# Side-chain variants of a minibinder against a UspA domain

A binder at this site on an Actinomycetes UspA domain-containing protein had to cover a loop rich in proline and other nonpolar residues while accommodating its backbone polar groups and nearby acidic side chains. Every structure and binding outcome described here was computed rather than measured.

Target sequence: MTHADHIVVGVDGSDSSEAALRWAIAQARLTSGTITALMTWELPALYDWPMPTAEEVSQTSQNQLAKVIANATGGDDSVPVAPRVAHGHPAKALLRLAADSDASLLVVGSRGLGTFRRVLLGSVAQYCVQHATCPVVVVRR

Starting binder, 92 residues: SNHHIYSLNNILVIINLMEKRSLKGLKKLIREGASDEELEEVLEKLEKKFYALLPRVKEEDLPEVKEEIKRVMKRLKRKVKRAVKNGVNDND

Structure prediction before any mutation:
Amino acid sequence: MTHADHIVVGVDGSDSSEAALRWAIAQARLTSGTITALMTWELPALYDWPMPTAEEVSQTSQNQLAKVIANATGGDDSVPVAPRVAHGHPAKALLRLAADSDASLLVVGSRGLGTFRRVLLGSVAQYCVQHATCPVVVVRR
Amino acid sequence: SNHHIYSLNNILVIINLMEKRSLKGLKKLIREGASDEELEEVLEKLEKKFYALLPRVKEEDLPEVKEEIKRVMKRLKRKVKRAVKNGVNDND
Repeated sequence: MTHADHIVVGVDGSDSSEAALRWAIAQARLTSGTITALMTWELPALYDWPMPTAEEVSQTSQNQLAKVIANATGGDDSVPVAPRVAHGHPAKALLRLAADSDASLLVVGSRGLGTFRRVLLGSVAQYCVQHATCPVVVVRR
Repeated sequence: SNHHIYSLNNILVIINLMEKRSLKGLKKLIREGASDEELEEVLEKLEKKFYALLPRVKEEDLPEVKEEIKRVMKRLKRKVKRAVKNGVNDND
């Protein structure tokens, strides 16, 4: 089936997640699909100054995600990439978004930011592979 | 317990925002005439608050987060020293 794909991509600032976004862009170009790039944030229950507000963390995450998207597209708007920032656990938020948007693919990097090179598959990717109800693409590199 | 573990990116974003808010508060205290002893006390409290994030950090990320906290505390101490020296008209 060659209908337009709805691709959800997990982005966390790692090289692996940026490669995942670039892979998804190439795929969407072939299928005339669309992309939602999801970055998540959370805030510990440590409420005193100098802890930031949820709004500040959300806004900073939005700015960071916009920068990653701009880098991956090179400013080219030919493939629509919608940024989405959500509160919550990365893997659970990805799975929820993929289900809610009827995503044709969920795309994640093999490792997250800070994961040692000897680890073949990070915890987010493992959880997504185990629990997704749509195909999962794990991008290595 | 099942302590909630946060991604490295999430922790680094929080640390960055804590640094900005810390500096803003420290500059306010300097403008209000806080003593060197009061400023040192606040810096010690801030350091404890930064390190309170560590239980929420994956073991493999601990070295990088600890190093970032050290860098942040060094920057805060330096900026406080400069603001005290230059008075209330710091370039803020």

In the starting model, binder helices 1 and 2 lay against the target loop running from Glu42 to Pro52. Helix 1 also met the target helix bearing Glu56, Val57, Thr60 and Gln64. Each mutant was built on, and compared with, the best design at that point, termed the current lead. All mutations were in the binder.

## 1. Leu17Phe/Arg21Glu

Leu17Phe/Arg21Glu was predicted to be a far worse binder. In helix 1, Leu17 had rested against target Pro52, Glu56 and Val57, while Arg21 had hydrogen-bonded to the target loop backbone and formed a salt bridge with Glu56. The mutant could not be placed reliably. Crowding by phenylalanine and repulsion between glutamates were both plausible causes, but could not be separated.

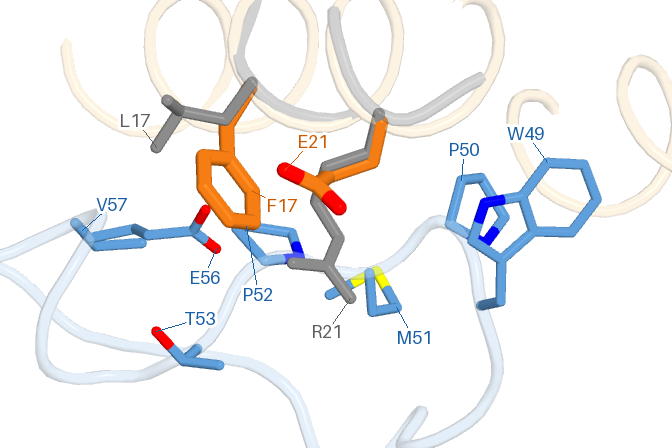
Leu17Phe/Arg21Glu superimposed on the earlier pose, with old side chains in gray, new ones in orange and target residues, including Pro52, Glu56 and Val57, in blue. These views use one predicted model apiece and draw its polar contacts as dashes; some don't hold up in repeat predictions, and the text doesn't count them.

## 2. His4Tyr

Assessed in silico, His4Tyr appeared to be a downgrade. His4, in the binder's N-terminal loop, had touched and hydrogen-bonded to target Glu42, whereas tyrosine found no stable partner. A new contact between binder Leu53 and target Met51 apparently did not compensate.

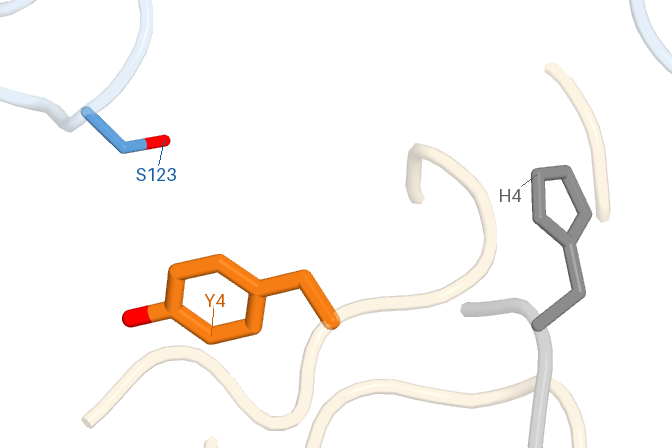
His4Tyr with target Ser123, showing the earlier binder superimposed on the new pose.

## 3. His4Tyr/Leu8Asn

For His4Tyr/Leu8Asn, the prediction was reduced binding. Tyr4 only grazed target Glu42, and the polar Asn8 in helix 1 gave up leucine's hydrophobic contact with target Leu113. Binder Leu53 again met target Met51. Because His4Tyr was unfavorable alone, the cost of Leu8Asn remained uncertain.

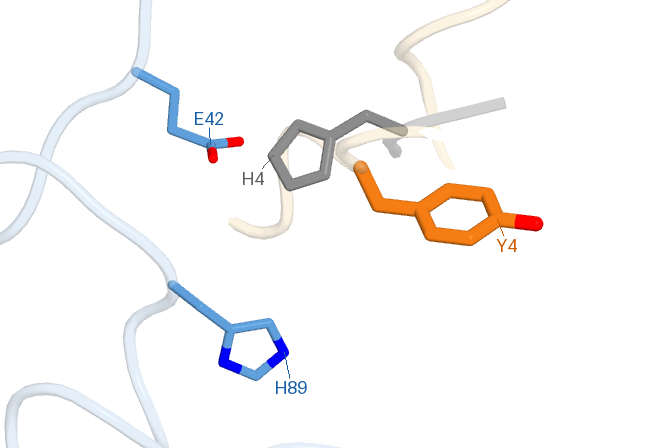
His4Tyr with target Glu42 and His89.

## 4. Tyr6Trp

Computation gave weaker binding for Tyr6Trp. Both rings at this binder loop position lay against target Glu42, Leu43 and Pro44. Binder Lys49 gained a hydrogen bond to the target Trp49 backbone, but binder His4, Ile14 and Arg56 lost packing against target Glu42, Met51 and Pro44, respectively. The larger indole may have displaced its surroundings.

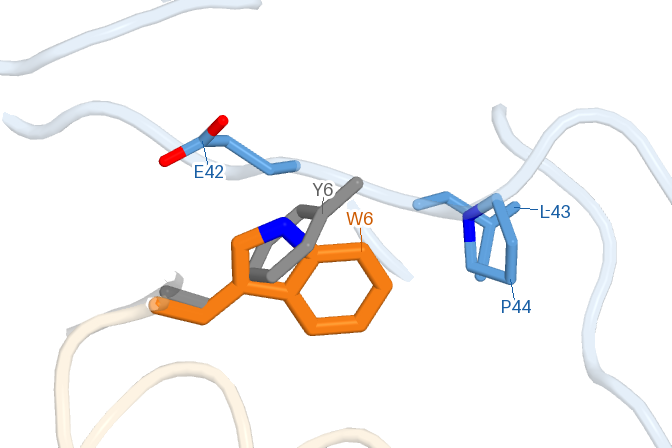
Tyr6Trp beside target Glu42, Leu43 and Pro44.

## 5. Ala52Ser

Judged against the current lead, Ala52Ser conferred essentially no change in predicted binding. Alanine and serine at this helix 2 position both merely brushed target Leu46, so the added hydroxyl presumably had little to engage or disturb. The starting design remained the lead.

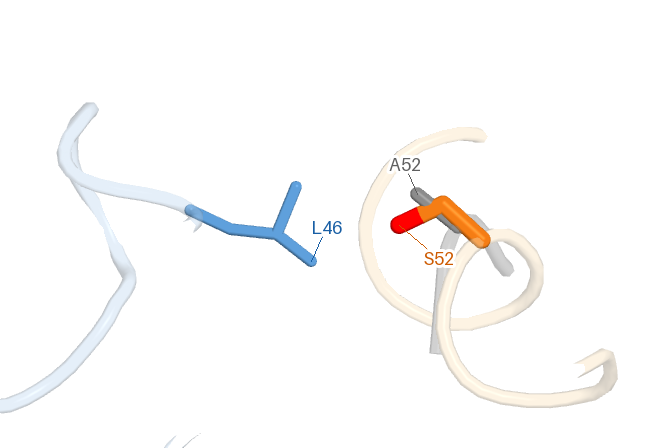
Ala52Ser near target Leu46.

## 6. Tyr6Met

Tyr6Met was predicted to be a better binder and became the current lead. Methionine kept the contacts with target Glu42 and Pro44 but not Leu43, and binder Ile14 lost contact with target Pro44 and Met51. These losses did not explain the gain. Taken with Tyr6Trp, the result suggested that a slender, flexible side chain suited this surface better than a broad ring.

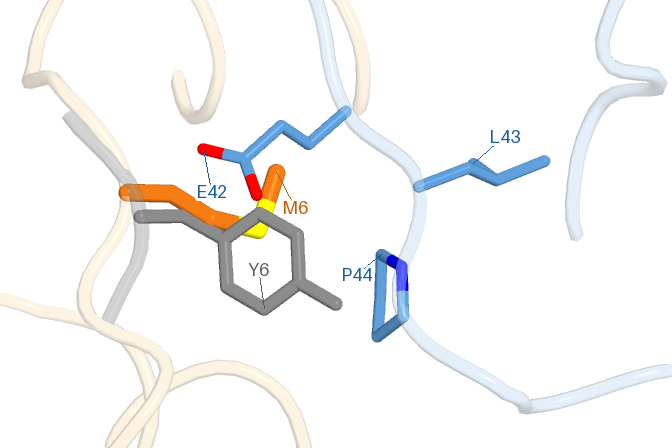
Tyr6Met beside target Glu42, Leu43 and Pro44.

## 7. Leu17Tyr

Tested in silico, Leu17Tyr appeared to be a severe downgrade. Leucine had occupied the junction between target Pro52 in the loop and Glu56 and Val57 in the helix. With tyrosine, no dependable binding geometry emerged. One mutation was thus enough to unsettle the model, perhaps because the junction could not accommodate a long, rigid phenol.

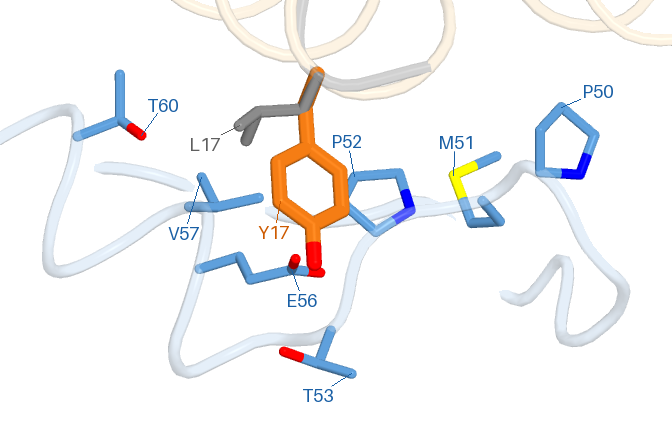
Leu17Tyr superimposed on the earlier pose, near target Pro52, Glu56, Val57 and Thr60.

## 8. Arg56Tyr

For Arg56Tyr, the prediction was enhanced binding, and the mutation was carried forward. In the lead, this helix 2 arginine had contacted only target Pro44. Tyrosine lay against both Pro44 and Leu46 and hydrogen-bonded to the backbone of target Ala45. Binder Met6 also gained contact with target Leu43, and binder Ala52 with target Leu46. A ring tipped with a hydroxyl seemed well matched to nonpolar side chains flanking an accessible peptide group.

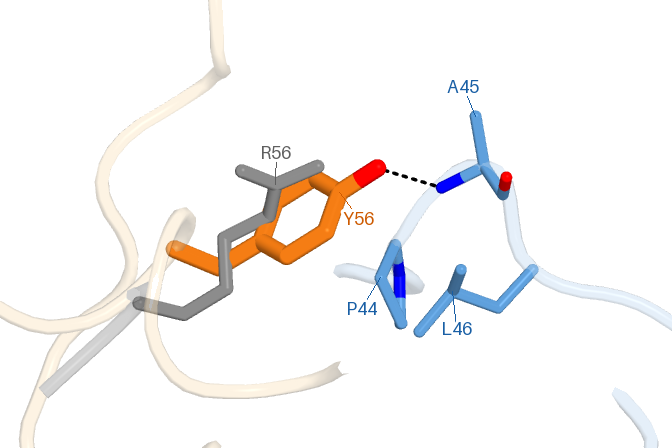
Arg56Tyr beside target Pro44, Ala45 and Leu46.

## 9. Ser22Ala

Computed binding was about the same for Ser22Ala, which was not retained. Either residue at this helix 1 position made only glancing contact with target Trp49 and Pro50, suggesting that the serine hydroxyl contributed little.

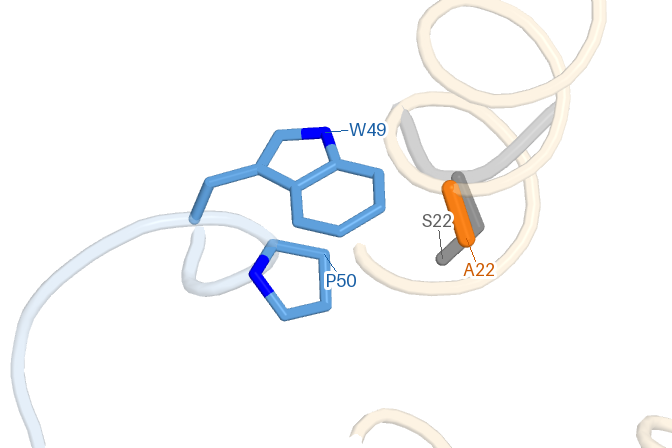
Ser22Ala near target Trp49 and Pro50.

## 10. Lys77Arg

Relative to the current lead, Lys77Arg conferred no appreciable change in modelled binding and was not kept. The exchange preserved a positive charge in helix 3, and neither side chain consistently reached the target.

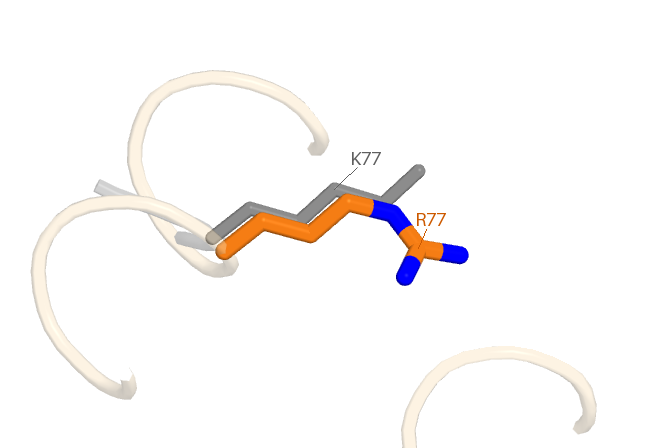
Lys77Arg, with no target residue close enough to be drawn.

## 11. Tyr56Met

Tyr56Met was expected to be a worse binder. Methionine still touched target Pro44 but lost the contact with Leu46 and the hydrogen bond to the Ala45 backbone. Binder Ala52 also ceased to pack against target Leu46. Hydrophobic character alone therefore seemed insufficient at position 56.

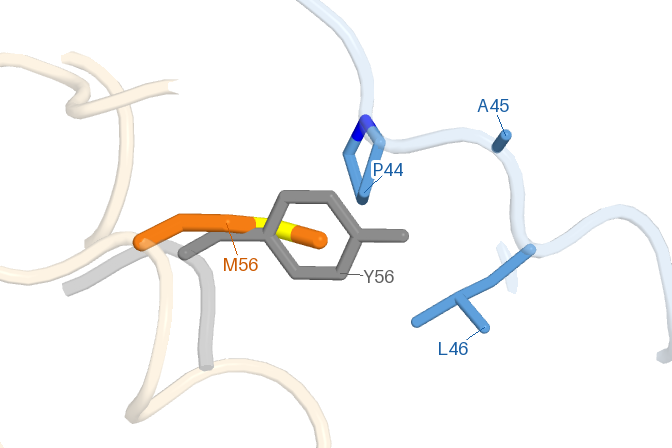
Tyr56Met beside target Pro44, Ala45 and Leu46.

## 12. His4Glu/Lys58Arg

In silico, His4Glu/Lys58Arg looked like a step down. The histidine's hydrogen bond to target Glu42 gave way to a close approach of two carboxylates. In another binder loop, Arg58 hydrogen-bonded to target Ser123, which lysine had scarcely reached. Repulsion may have outweighed the new bond, although neither mutation was tested alone.

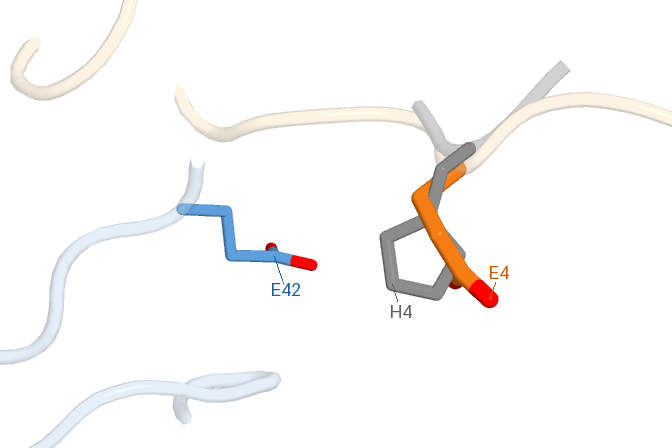
His4Glu beside target Glu42.

## 13. Leu17Lys/Met18Trp

For Leu17Lys/Met18Trp, the prediction was greatly reduced binding. Leu17 had covered target Pro52, Glu56 and Val57, and its helix 1 neighbor Met18 had covered target Pro50 and Met51. The mutant yielded no trustworthy complex. Burial of a charge or the bulk of tryptophan could have been responsible, and nothing indicated a useful pairing of lysine with target Glu56.

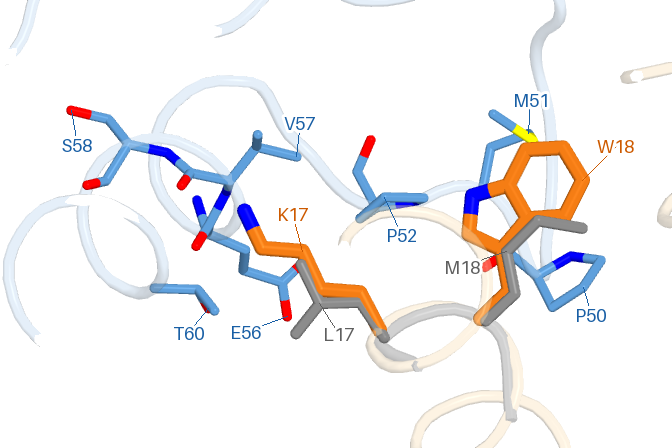
Leu17Lys/Met18Trp superimposed on the earlier pose, near target Pro50, Met51, Pro52, Glu56 and Val57.

## 14. Val13Ile/Glu64Ile

Computation gave tighter binding for Val13Ile/Glu64Ile, which became the current lead. Ile13 in helix 1 rested on target Thr60, as valine had, and position 64 in helix 3 stayed at the fringe of target Gly114. The unchanged contacts left the gain unexplained. Fuller packing at position 13 or removal of a charge at position 64 might have helped, but neither could be credited separately.

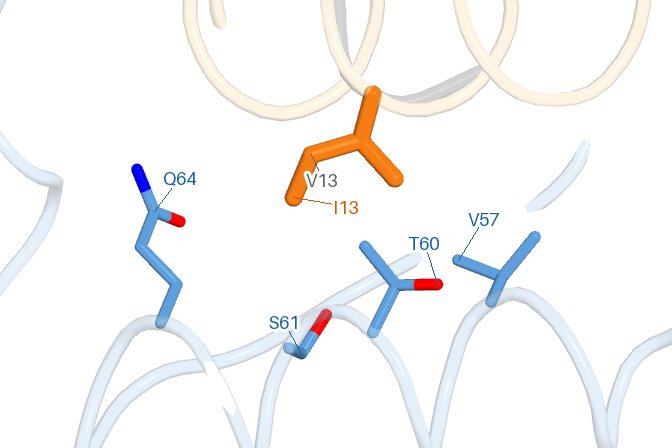
Val13Ile near target Val57, Thr60, Ser61 and Gln64.

## 15. Tyr56Met

Judged against the updated lead, Tyr56Met again conferred diminished predicted binding. Methionine retained target Pro44, but the Ala45 backbone bond disappeared, as did packing on target Leu46 by binder residues 52 and 56. Binder Lys49 additionally lost its hydrogen bond to the target Tyr47 backbone. The preference for tyrosine thus held in both backgrounds.

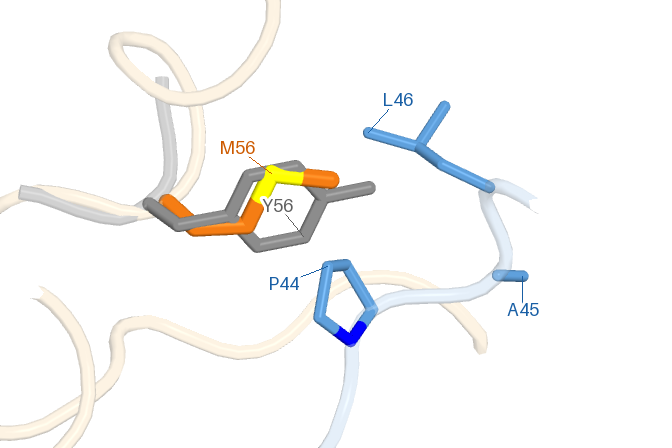
Tyr56Met with target Pro44, Ala45 and Leu46.

## 16. Met18Arg

Met18Arg was modelled as a much worse binder. Whereas methionine had lain against target Pro50 and Met51, arginine contacted Trp49 and Pro52 and hydrogen-bonded to the Pro50 backbone. Binder Arg21 lost its own bond to that backbone, its packing on Pro50 and its main-chain bond to target Trp49. The new arginine appeared to compete with Arg21, one helical turn away. Added contacts of binder Ile14 with target Pro44 and binder Lys49 with target Trp49 did not offset this.

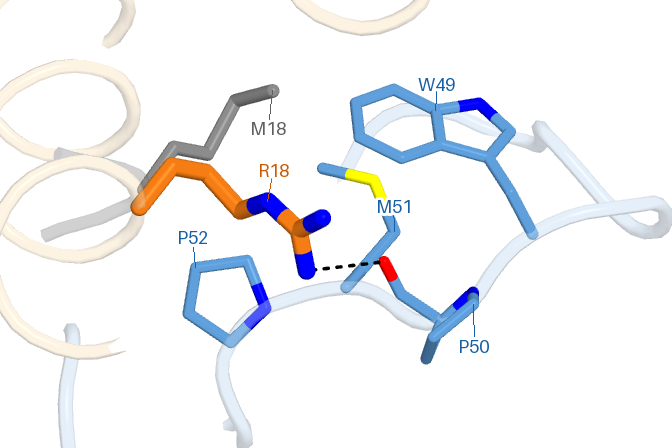
Met18Arg beside target Trp49, Pro50, Met51 and Pro52.

## 17. Asn9Met

Checked in silico, Asn9Met appeared to be a downgrade. This helix 1 asparagine had touched target Asp12 and Leu113 and hydrogen-bonded to target Gln64. Methionine contacted target Gly13 and Leu113 without that bond, and binder Lys49 lost its bond to the target Tyr47 backbone. The amide probably mattered more here than extra nonpolar surface.

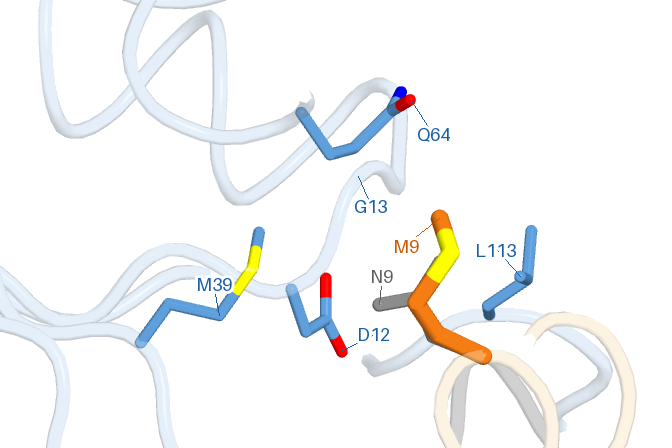
Asn9Met among target Asp12, Gly13, Met39, Gln64 and Leu113.

## 18. His4Asn/Leu17Met

For His4Asn/Leu17Met, the prediction was sharply reduced binding. His4 had only skimmed target Glu42 in this lead, and Asn4 made no persistent contact. Met17 kept all of leucine's partners and added target Thr60, so the contacts did not account for so large a decline. Leucine's branched shape may have mattered, but a contribution from His4Asn could not be excluded.

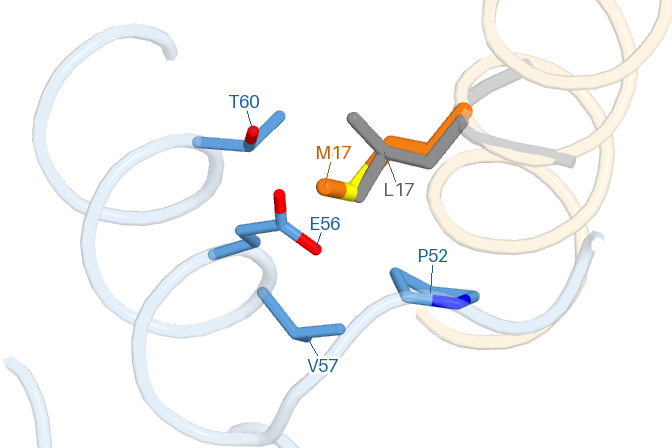
Leu17Met beside target Pro52, Glu56, Val57 and Thr60.

## Final design and preferences of the site

The best design was mutant 14, carrying Tyr6Met/Val13Ile/Arg56Tyr/Glu64Ile. It had a confidently modelled interface and was predicted to bind far better than the starting design.

Final sequence: SNHHIMSLNNILIIINLMEKRSLKGLKKLIREGASDEELEEVLEKLEKKFYALLPYVKEEDLPIVKEEIKRVMKRLKRKVKRAVKNGVNDND

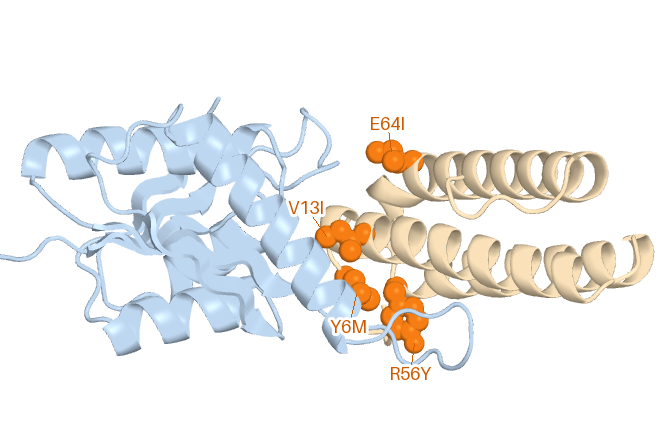
The final complex, with the target in pale blue, the binder in pale orange and side chains differing from the start as orange spheres.

The predictions favored a helix 1 anchor of leucine at binder position 17, methionine at 18 and arginine at 21. Together these covered target Pro50 to Pro52, while the arginine engaged the loop backbone and Glu56. Every mutant altering this group fared far worse, although only Leu17Tyr and Met18Arg were examined singly.

Around target Pro44, the models preferred flexible methionine to an aromatic ring at binder position 6. At position 56 they preferred tyrosine, which combined packing with a backbone hydrogen bond, to arginine or methionine. They also favored asparagine at position 9, facing target Gln64, and isoleucines at 13 and 64 as a pair. No mutant replacing His4 matched its lead, whereas conservative changes at the peripheral positions 22, 52 and 77 made little difference.

The predictions argued against added bulk or charge at binder positions 17 and 18 and, more tentatively, against acidic side chains facing target Glu42 or Glu56. They also disfavored new contacts made at the expense of existing hydrogen bonds to the target loop backbone.